# Fitting a minibinder to a Rieske protein

The surface this binder covers is a patch of short strands and adjoining loops on a Rieske 2Fe-2S domain-containing protein from Gammaproteobacteria. It offers tyrosine and histidine rings, nonpolar side chains, accessible backbone and a negatively charged aspartate.

Target sequence: MTIICSIADLSEGQPKIIEVAGMGSLIVLLKRGQTQVFKNRCPHANARLNADSDNILAYDEYHIYCQLHGAQFDPYTGQCVLGPCRGQGLTRLSSAVEKGLVVLKDFDQPDIV

Starting binder, 86 residues: GGVEERPIEMNIQRDKKGNVYRIFLWKYIEPDDTEEDIEEINRILREVGERLAEELLRNNPDIESIELTIPDPGIARLRIRMRRRR

Modelled complex:
């Protein structure tokens, strides 16, 4: 069981980029009482979404946004909904909140970034 | 027709104040495109991106600089840096 962060470190609807030892760069999002965790890797290239800054929320304040390619992703599923990413998406990792901590439910190893 | 007839899609990511921050130009690559087709797609994107950057710099004195790159085939990216307001 890997602890990612405290839920208190998250702001509603604001993706947070967190470096986790042994697991690389992750995106964590609290939205409508649910937490989602994605690998911080754009499906087009082996690149982080935060190429310029850690603000990876699109102008609509809803979609996750790749600063390198302009692609936008659904915040619940990671599915690409805009840009050159047909049939691709962010890799979602299984997570839970336990005693106020966002934790990975084991079993998949995210790529090291 | 050929690759030149494929549309270029444009996406603009603005900052929270509504200023233009990044412009992406997408000219999609198809699975059966040859290496020469991909080279032409990227040449067209660079040419369009360069003309757009020149127009923006000429018409917007608040822009400090624009960086044009092709991060992957079929994708051009203009990163726009604004001068600080006085």
């Amino acid at each position: 069981m890997t602890i990612i962060c405290s839920i208190a470190d998250l702001s509603e609807g604001q993706p947070k980029i967190i470096e986790v030892a042994g697991m690389g760069s992750l995106i964590v999002l609290l939205k409508r009482g649910q937490t989602q965790v994605f690998k911080n890797r754009c499906p087009h290239a082996n690149a982080r979404l935060n190429a310029d800054s850690d603000n990876i929320l699109a102008y609509d304040e809803y979609h996750i946004y790749c600063q390198l390619h302009g692609a936008q992703f659904d915040p619940y599923t990671g599915q690409c909904v805009l840009g050159p990413c047909r049939g691709q998406g962010l890799t979602r990792l299984s997570s839970a909140v336990e005693k106020g901590l966002v934790v990975l439910k084991d079993f998949d190893q995210p790529d090291i970034v | 027709g050929g690759v030149e007839e494929r549309p270029i899609e444009m996406n603009i990511q603005r900052d929270k104040k509504g200023n233009v921050y990044r412009i992406f130009l997408w000219k999609y690559i198809e699975p059966d495109d040859t290496e020469e087709d991909i080279e032409e797609i990227n040449r067209i994107l660079r040419e369009v991106g360069e003309r757009l950057a020149e127009e923006l710099l000429r018409n917007n004195p608040d822009i400090e600089s624009i960086e044009l790159t092709i991060p992957d085939p079929g994708i051009a990216r203009l990163r726009i840096r604004m001068r600080r307001r006085r």

All structures and binding effects here are computed, not measured, and may be mistaken.

At the start, binder Arg22, Arg77 and Arg79 form salt bridges with target Asp52. Binder Phe24 lies against target Tyr65 and the stretch from Gln67 to Gly70, while binder Trp26 and Tyr28 reach the loop around target Pro84. Each variant mutates the running best, initially the starting binder.

## The rim around target His69

Problem: What does Q13V/K16N/D72Y/R77L do to the starting binder?

Solution: Predicted affinity is far lower, and no reliable bound arrangement emerges. Binder Asp72 normally hydrogen-bonds to target His69, and binder Arg77 engages target Asp52 and the Gln67 backbone. Losing these polar links may explain the drop, though no mutation is isolated.

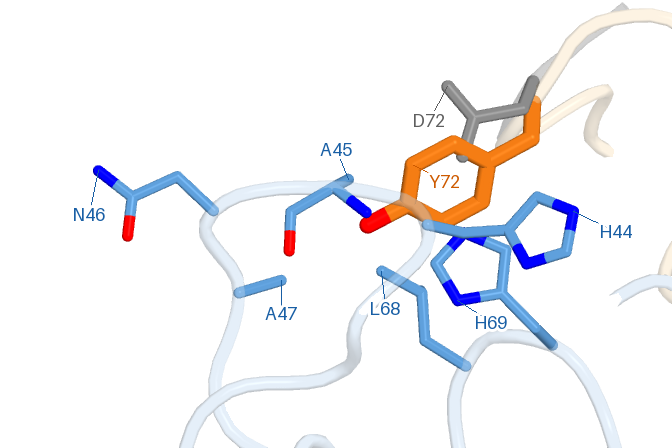
D72Y is laid onto the earlier pose near target His44, Leu68 and His69, with the old side chain gray, the new one orange and target residues blue. Throughout, dashed lines are the polar contacts of just the one model drawn; the text follows the consensus of the predictions, so the two can differ.

Problem: How does G2P/L57R/I75T fare?

Solution: The predicted effect is negative. Binder Ile75 touches target His44, His69 and Pro84, whereas the smaller, more polar threonine reaches only His69. This spot may prefer a nonpolar group, although the other mutations, outside the interface, could contribute.

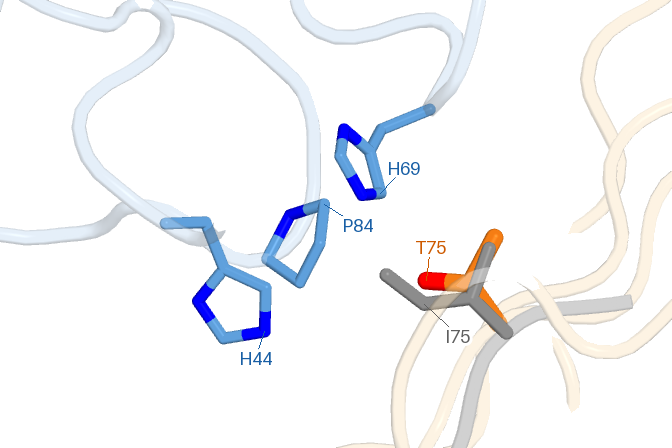
I75T is shown beside target His44, His69 and Pro84.

## Strands 1 and 2 and their loops

Problem: What happens with Y21L alone?

Solution: It is predicted to be helpful and is carried forward. Binder Tyr21 only grazes target Asp52, and leucine makes no lasting contact. Elsewhere, binder Asn11 and Gln13 gain hydrogen bonds to the target backbone at Gly70 and Cys66, while binder Trp26 loses its bond to the target His69 backbone. The benefit may come from a shift in how the strands sit.

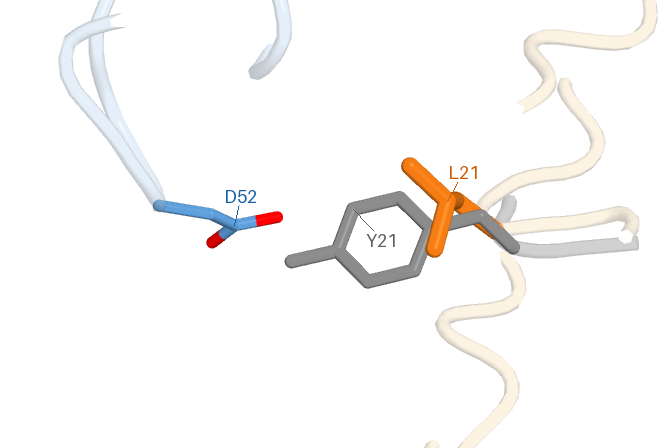
Y21L appears with target Asp52.

Problem: Where does G18E/I75V/M82L take the design?

Solution: Predicted affinity is higher, making this the running best. Binder Glu18 rests against target Ser53, where glycine only brushed target Tyr59. Binder Val75 stays nonpolar and keeps contact with target His69 and Pro84, while binder Leu82 lies outside the interface. New hydrogen bonds join binder Asp15 to target Asn55 and binder Gln13 to the target Tyr59 backbone. A better fit along this loop is plausible, but the credit cannot be divided.

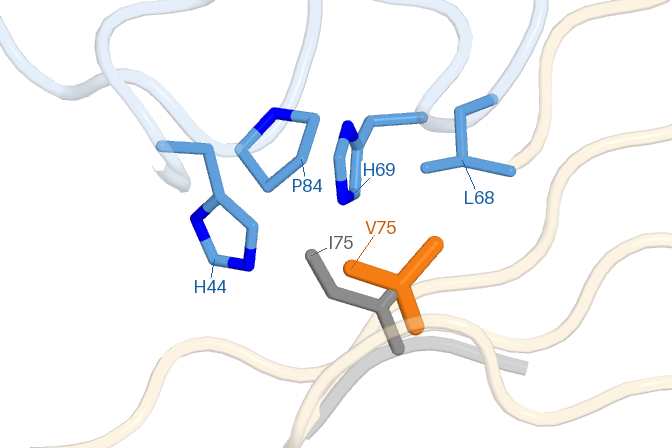
I75V sits among target His44, Leu68, His69 and Pro84.

Problem: What follows from Q13M/E18D/R22Y?

Solution: The predicted effect is strongly negative. Binder Met13 cannot keep glutamine's hydrogen bonds to target Tyr59 and Gln72. Binder Tyr22 hydrogen-bonds to target Asp52 but has no charge for a salt bridge. A new bond from binder Asp18 to target Ser53 apparently fails to compensate.

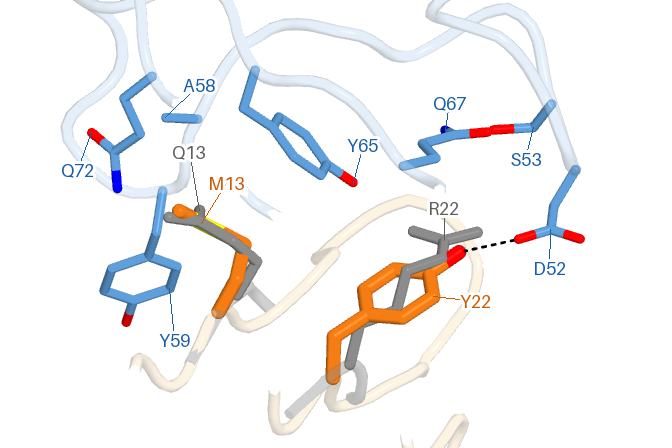
Q13M and R22Y are shown with target Asp52, Tyr59, Tyr65 and Gln72.

Problem: Does I12V/I29P/I80V/R81Q change anything?

Solution: The predicted effect is positive, and all four mutations join the running best. None of these positions touches the target steadily, before or after, so direct contacts offer no explanation. Binder Trp26 regains its bond to the target His69 backbone, while binder Asn11 and Tyr28 lose backbone bonds, suggesting an indirect adjustment.

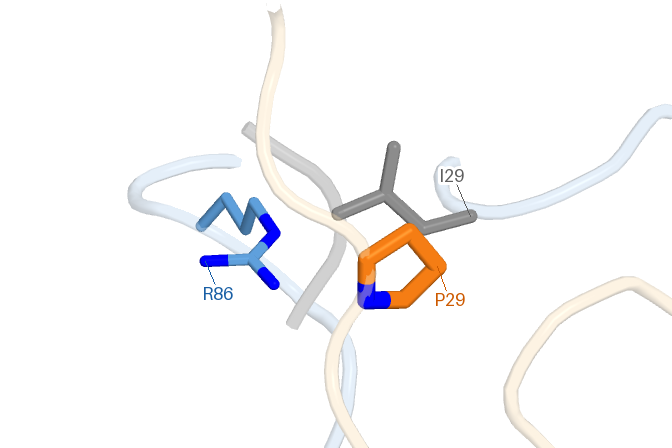
I29P is drawn with target Arg86.

Problem: What should we expect of N11K/R14L/F24L/Y28I?

Solution: It is predicted to be very harmful, and the binder cannot be placed with confidence. In the running best, binder Phe24 spans target Tyr65 and Gln67 to Gly70, binder Arg14 meets target Tyr59, and binder Tyr28 covers target Gly83 and Pro84. The smaller replacements may supply too little surface.

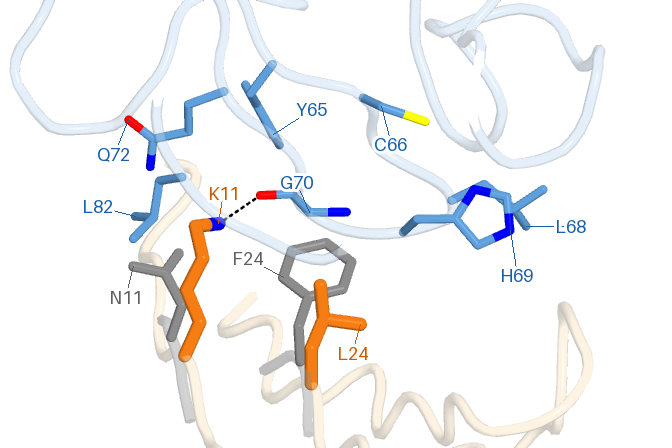
F24L and N11K appear near target Tyr65, His69, Gln72 and Leu82.

## Across target Asp52 and Tyr65 to Gly70

Problem: What is the effect of P71G?

Solution: It is predicted to be harmless, but brings no clear gain and is not kept. Glycine gives up proline's contact with target Leu68, which therefore seems to contribute little.

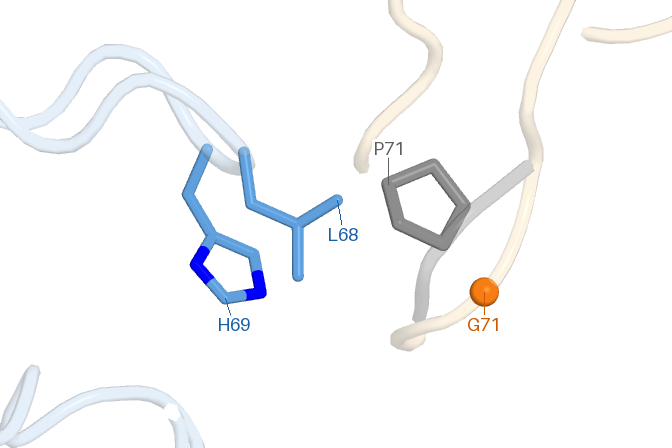
P71G is shown next to target Leu68 and His69.

Problem: How does D15M/E18Q/R22A/Y28I compare with the running best?

Solution: Predicted affinity is much lower. Binder Ala22 loses both the salt bridge to target Asp52 and the hydrogen bond to target Tyr65. Binder Met15 touches target Asp52 but forfeits aspartate's bonds to target Ser53 and Asn55. Nonpolar groups probably suit this polar patch poorly, and contacts also thin at the other two positions.

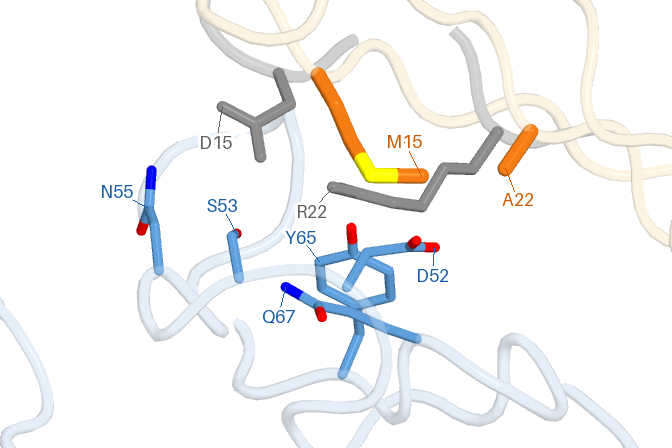
D15M and R22A are drawn with target Asp52, Ser53, Asn55 and Tyr65.

Problem: And R14Y/K16F/F24K/Y28N?

Solution: The predicted effect is sharply negative, with no dependable model of the complex. Binder positions 24 and 28 lose rings that lay against the target, and both binder residues 14 and 16, previously on target Tyr59, change. Burying a charged lysine in phenylalanine's place is one likely cost.

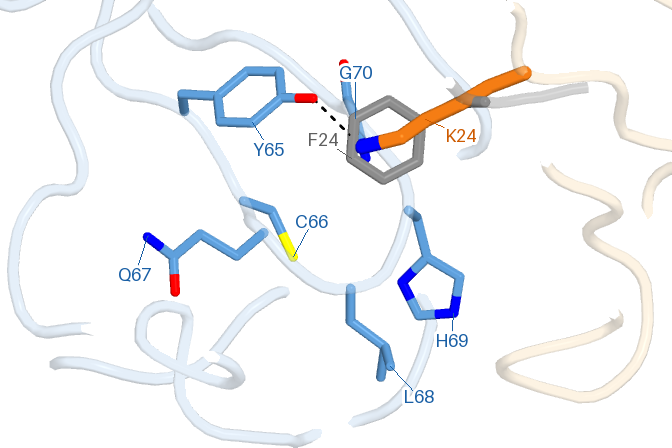
F24K appears beside target Tyr65 through Gly70.

Problem: What comes of K16L/F24M/Y28I?

Solution: This variant is predicted to be harmful. Binder Leu16 still meets target Tyr59, but binder Met24 loses target Tyr65 and Gln67, and binder Ile28 loses target Gly83. Hydrophobic character alone may not replace the shape of a flat ring.

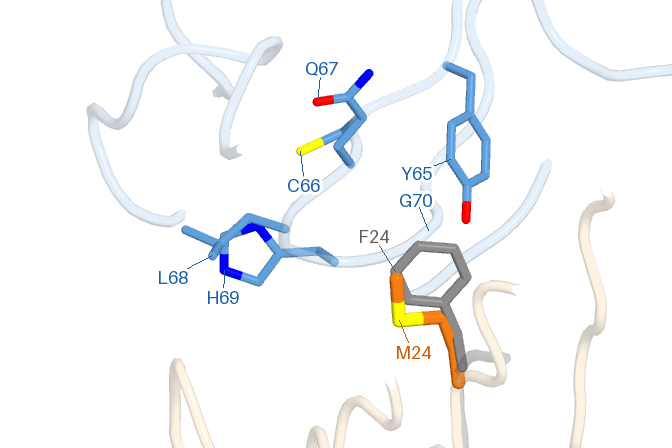
F24M is shown with target Tyr65 through Gly70.

Problem: How does the binder respond to K17N/R22Q/F24L?

Solution: Its predicted affinity is far lower, and its position on the target becomes uncertain. Binder Lys17 only skims target Asn55, so the likelier causes are the lost charge facing target Asp52 and the lost ring beside target Tyr65.

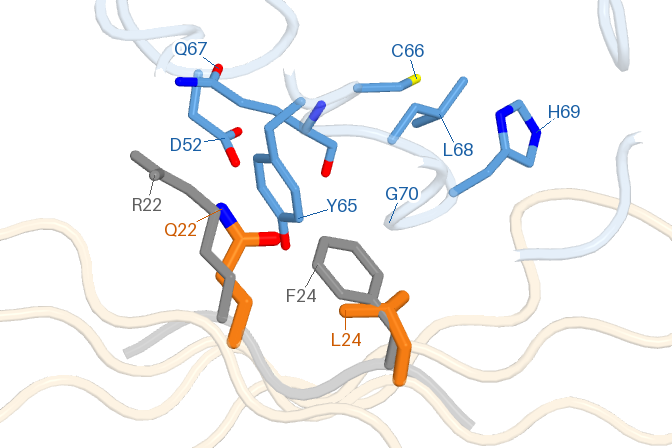
F24L and R22Q appear with target Asp52 and Tyr65 through Gly70.

Problem: What does R22E/P29Q/V75A bring?

Solution: The predicted effect is negative. Binder Glu22 keeps a hydrogen bond to target Tyr65, but puts a negative charge near target Asp52, probably turning attraction into repulsion. Binder Ala75 still touches target His69, and binder position 29 stays out of contact.

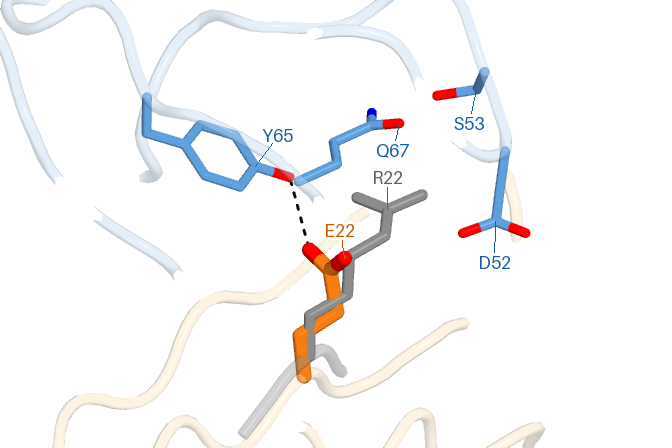
R22E is drawn near target Asp52, Ser53, Tyr65 and Gln67.

## The helix, loops and binding strands

Problem: Does G2N/D32G/V48A/N59K matter?

Solution: Predicted affinity is about unchanged, and the running best stays. These binder loop and helix positions have no lasting target contact in either form, which may explain the tolerance.

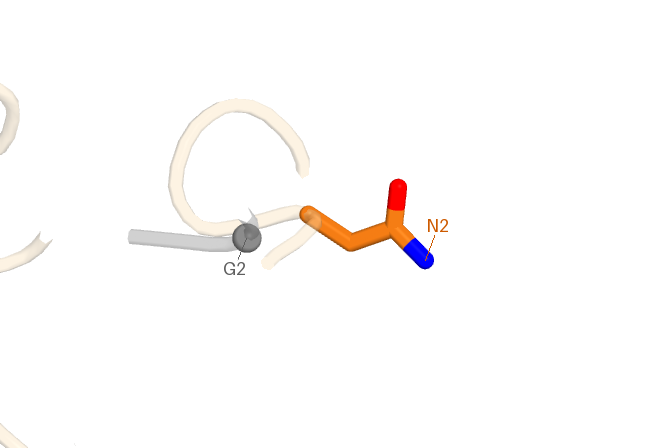
G2N is shown with no target residue close enough to draw.

Problem: What about R22Q/F24Y/Y28F/R79K?

Solution: Together they are predicted to be very harmful. Binder Phe28 and Lys79 preserve their predecessors' contacts, but binder Gln22 scarcely reaches target Asp52. Binder Tyr24 gains a hydrogen bond to the target Gln67 backbone while losing target Tyr65 and Leu68. Suspicion thus falls on binder positions 22 and 24.

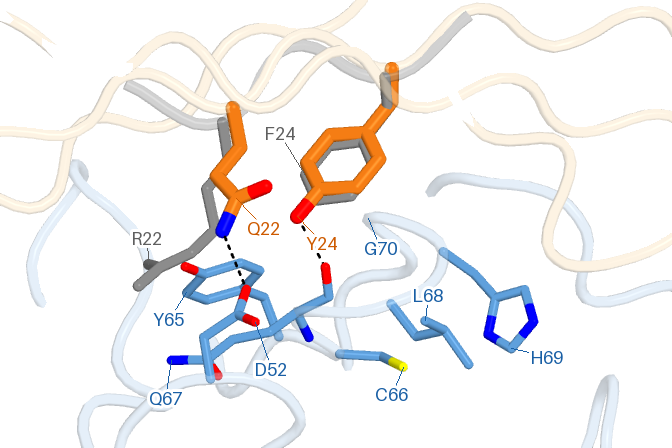
F24Y and R22Q are drawn beside target Asp52, Tyr65, Gln67 and Leu68.

Problem: How does N11G/P29I/V48A turn out?

Solution: Predicted affinity is lower. Binder position 11 loses faint contacts with target Gln72 and Leu82, and binder Tyr28 slips off target Gly83. These small losses explain little. Glycine in a strand, or removal of a loop proline, might loosen the binder.

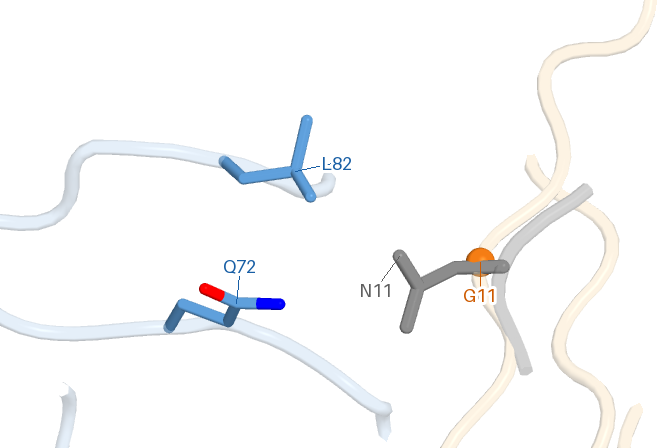
N11G appears near target Gln72 and Leu82.

Problem: What does R22P do by itself?

Solution: The mutation is predicted to be harmful. Binder Pro22 merely brushes target Tyr65, losing arginine's hydrogen bond there and its salt bridge to target Asp52. This isolates the position, though proline may also distort the strand, so charge need not be the whole reason.

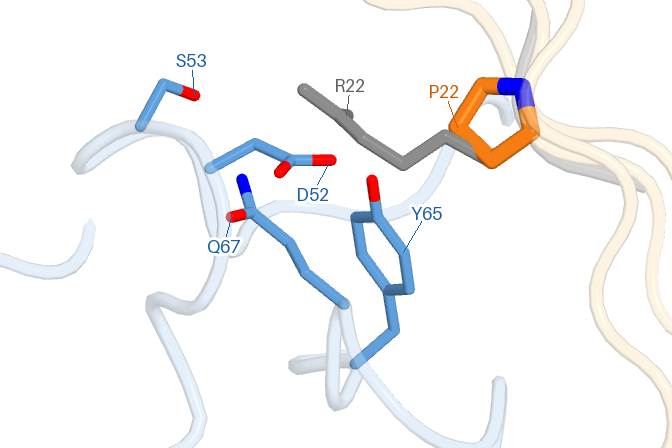
R22P is shown with target Asp52, Ser53, Tyr65 and Gln67.

Problem: Where does N11D/R14K/E18M/F24L land?

Solution: Its predicted effect is negative. The first three positions keep their target neighbours, but binder Leu24 reaches only target His69 and Gly70, and binder Arg22 loses its bond to target Tyr65. Reduced coverage without the ring is a reasonable explanation.

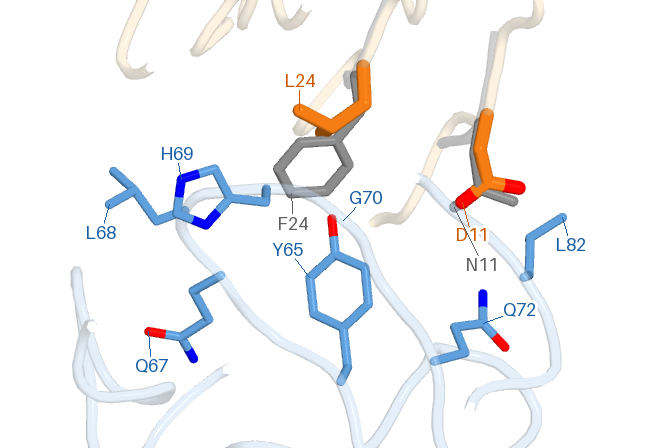
F24L and N11D appear with target Tyr65, His69, Gly70 and Gln72.

Problem: What results from D15E/F24W/V75F?

Solution: Predicted affinity is much lower. Binder Glu15 keeps its hydrogen bonds, binder Trp24 adds bonds to the target Gln67 and Leu68 backbone, and binder Phe75 adds contact with target His44 and Pro84. Yet binder Trp26 loses target Leu82, and binder Tyr28 loses target Gly83. The larger rings may gain local contacts at the expense of the overall fit.

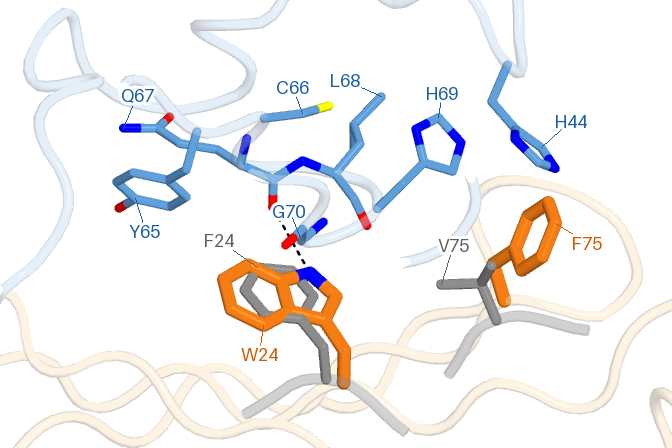
F24W and V75F are drawn with target His44 and Tyr65 through Gly70.

## The whole interface

The overall best is Y21L/G18E/I75V/M82L/I12V/I29P/I80V/R81Q, with far higher predicted affinity than the start and a confidently modelled interface.

Final sequence: GGVEERPIEMNVQRDKKENVLRIFLWKYPEPDDTEEDIEEINRILREVGERLAEELLRNNPDIESIELTIPDPGVARLRVQLRRRR

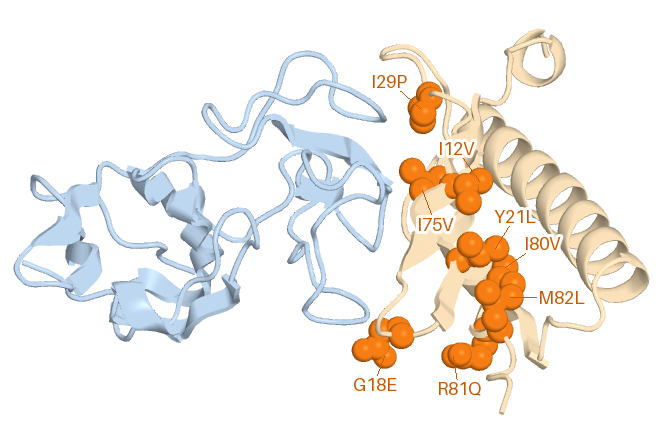
The final complex shows the target in pale blue and the binder in pale orange, with side chains that differ from the start as orange spheres.

The predictions favor positive charge facing target Asp52, supplied by binder Arg22, Arg77 and Arg79, with the clearest evidence for Arg22. They also favor phenylalanine at binder position 24, across target Tyr65 and Gln67 to Gly70. Every variant replacing it does worse, although none changes it alone.

Around this centre, the favored design keeps hydrogen-bonding side chains at binder Gln13, Asp15 and Asp72, aromatic binder Trp26 and Tyr28 near target Pro84, and a modest nonpolar group at binder position 75. These preferences rest on modelled contacts and combined mutations.

The predictions argue against removing or reversing the charge at binder position 22, altering the ring at 24, or trading polar links for nonpolar bulk. Their gains come from variants that preserve the central side chains and adjust the rim and supporting framework.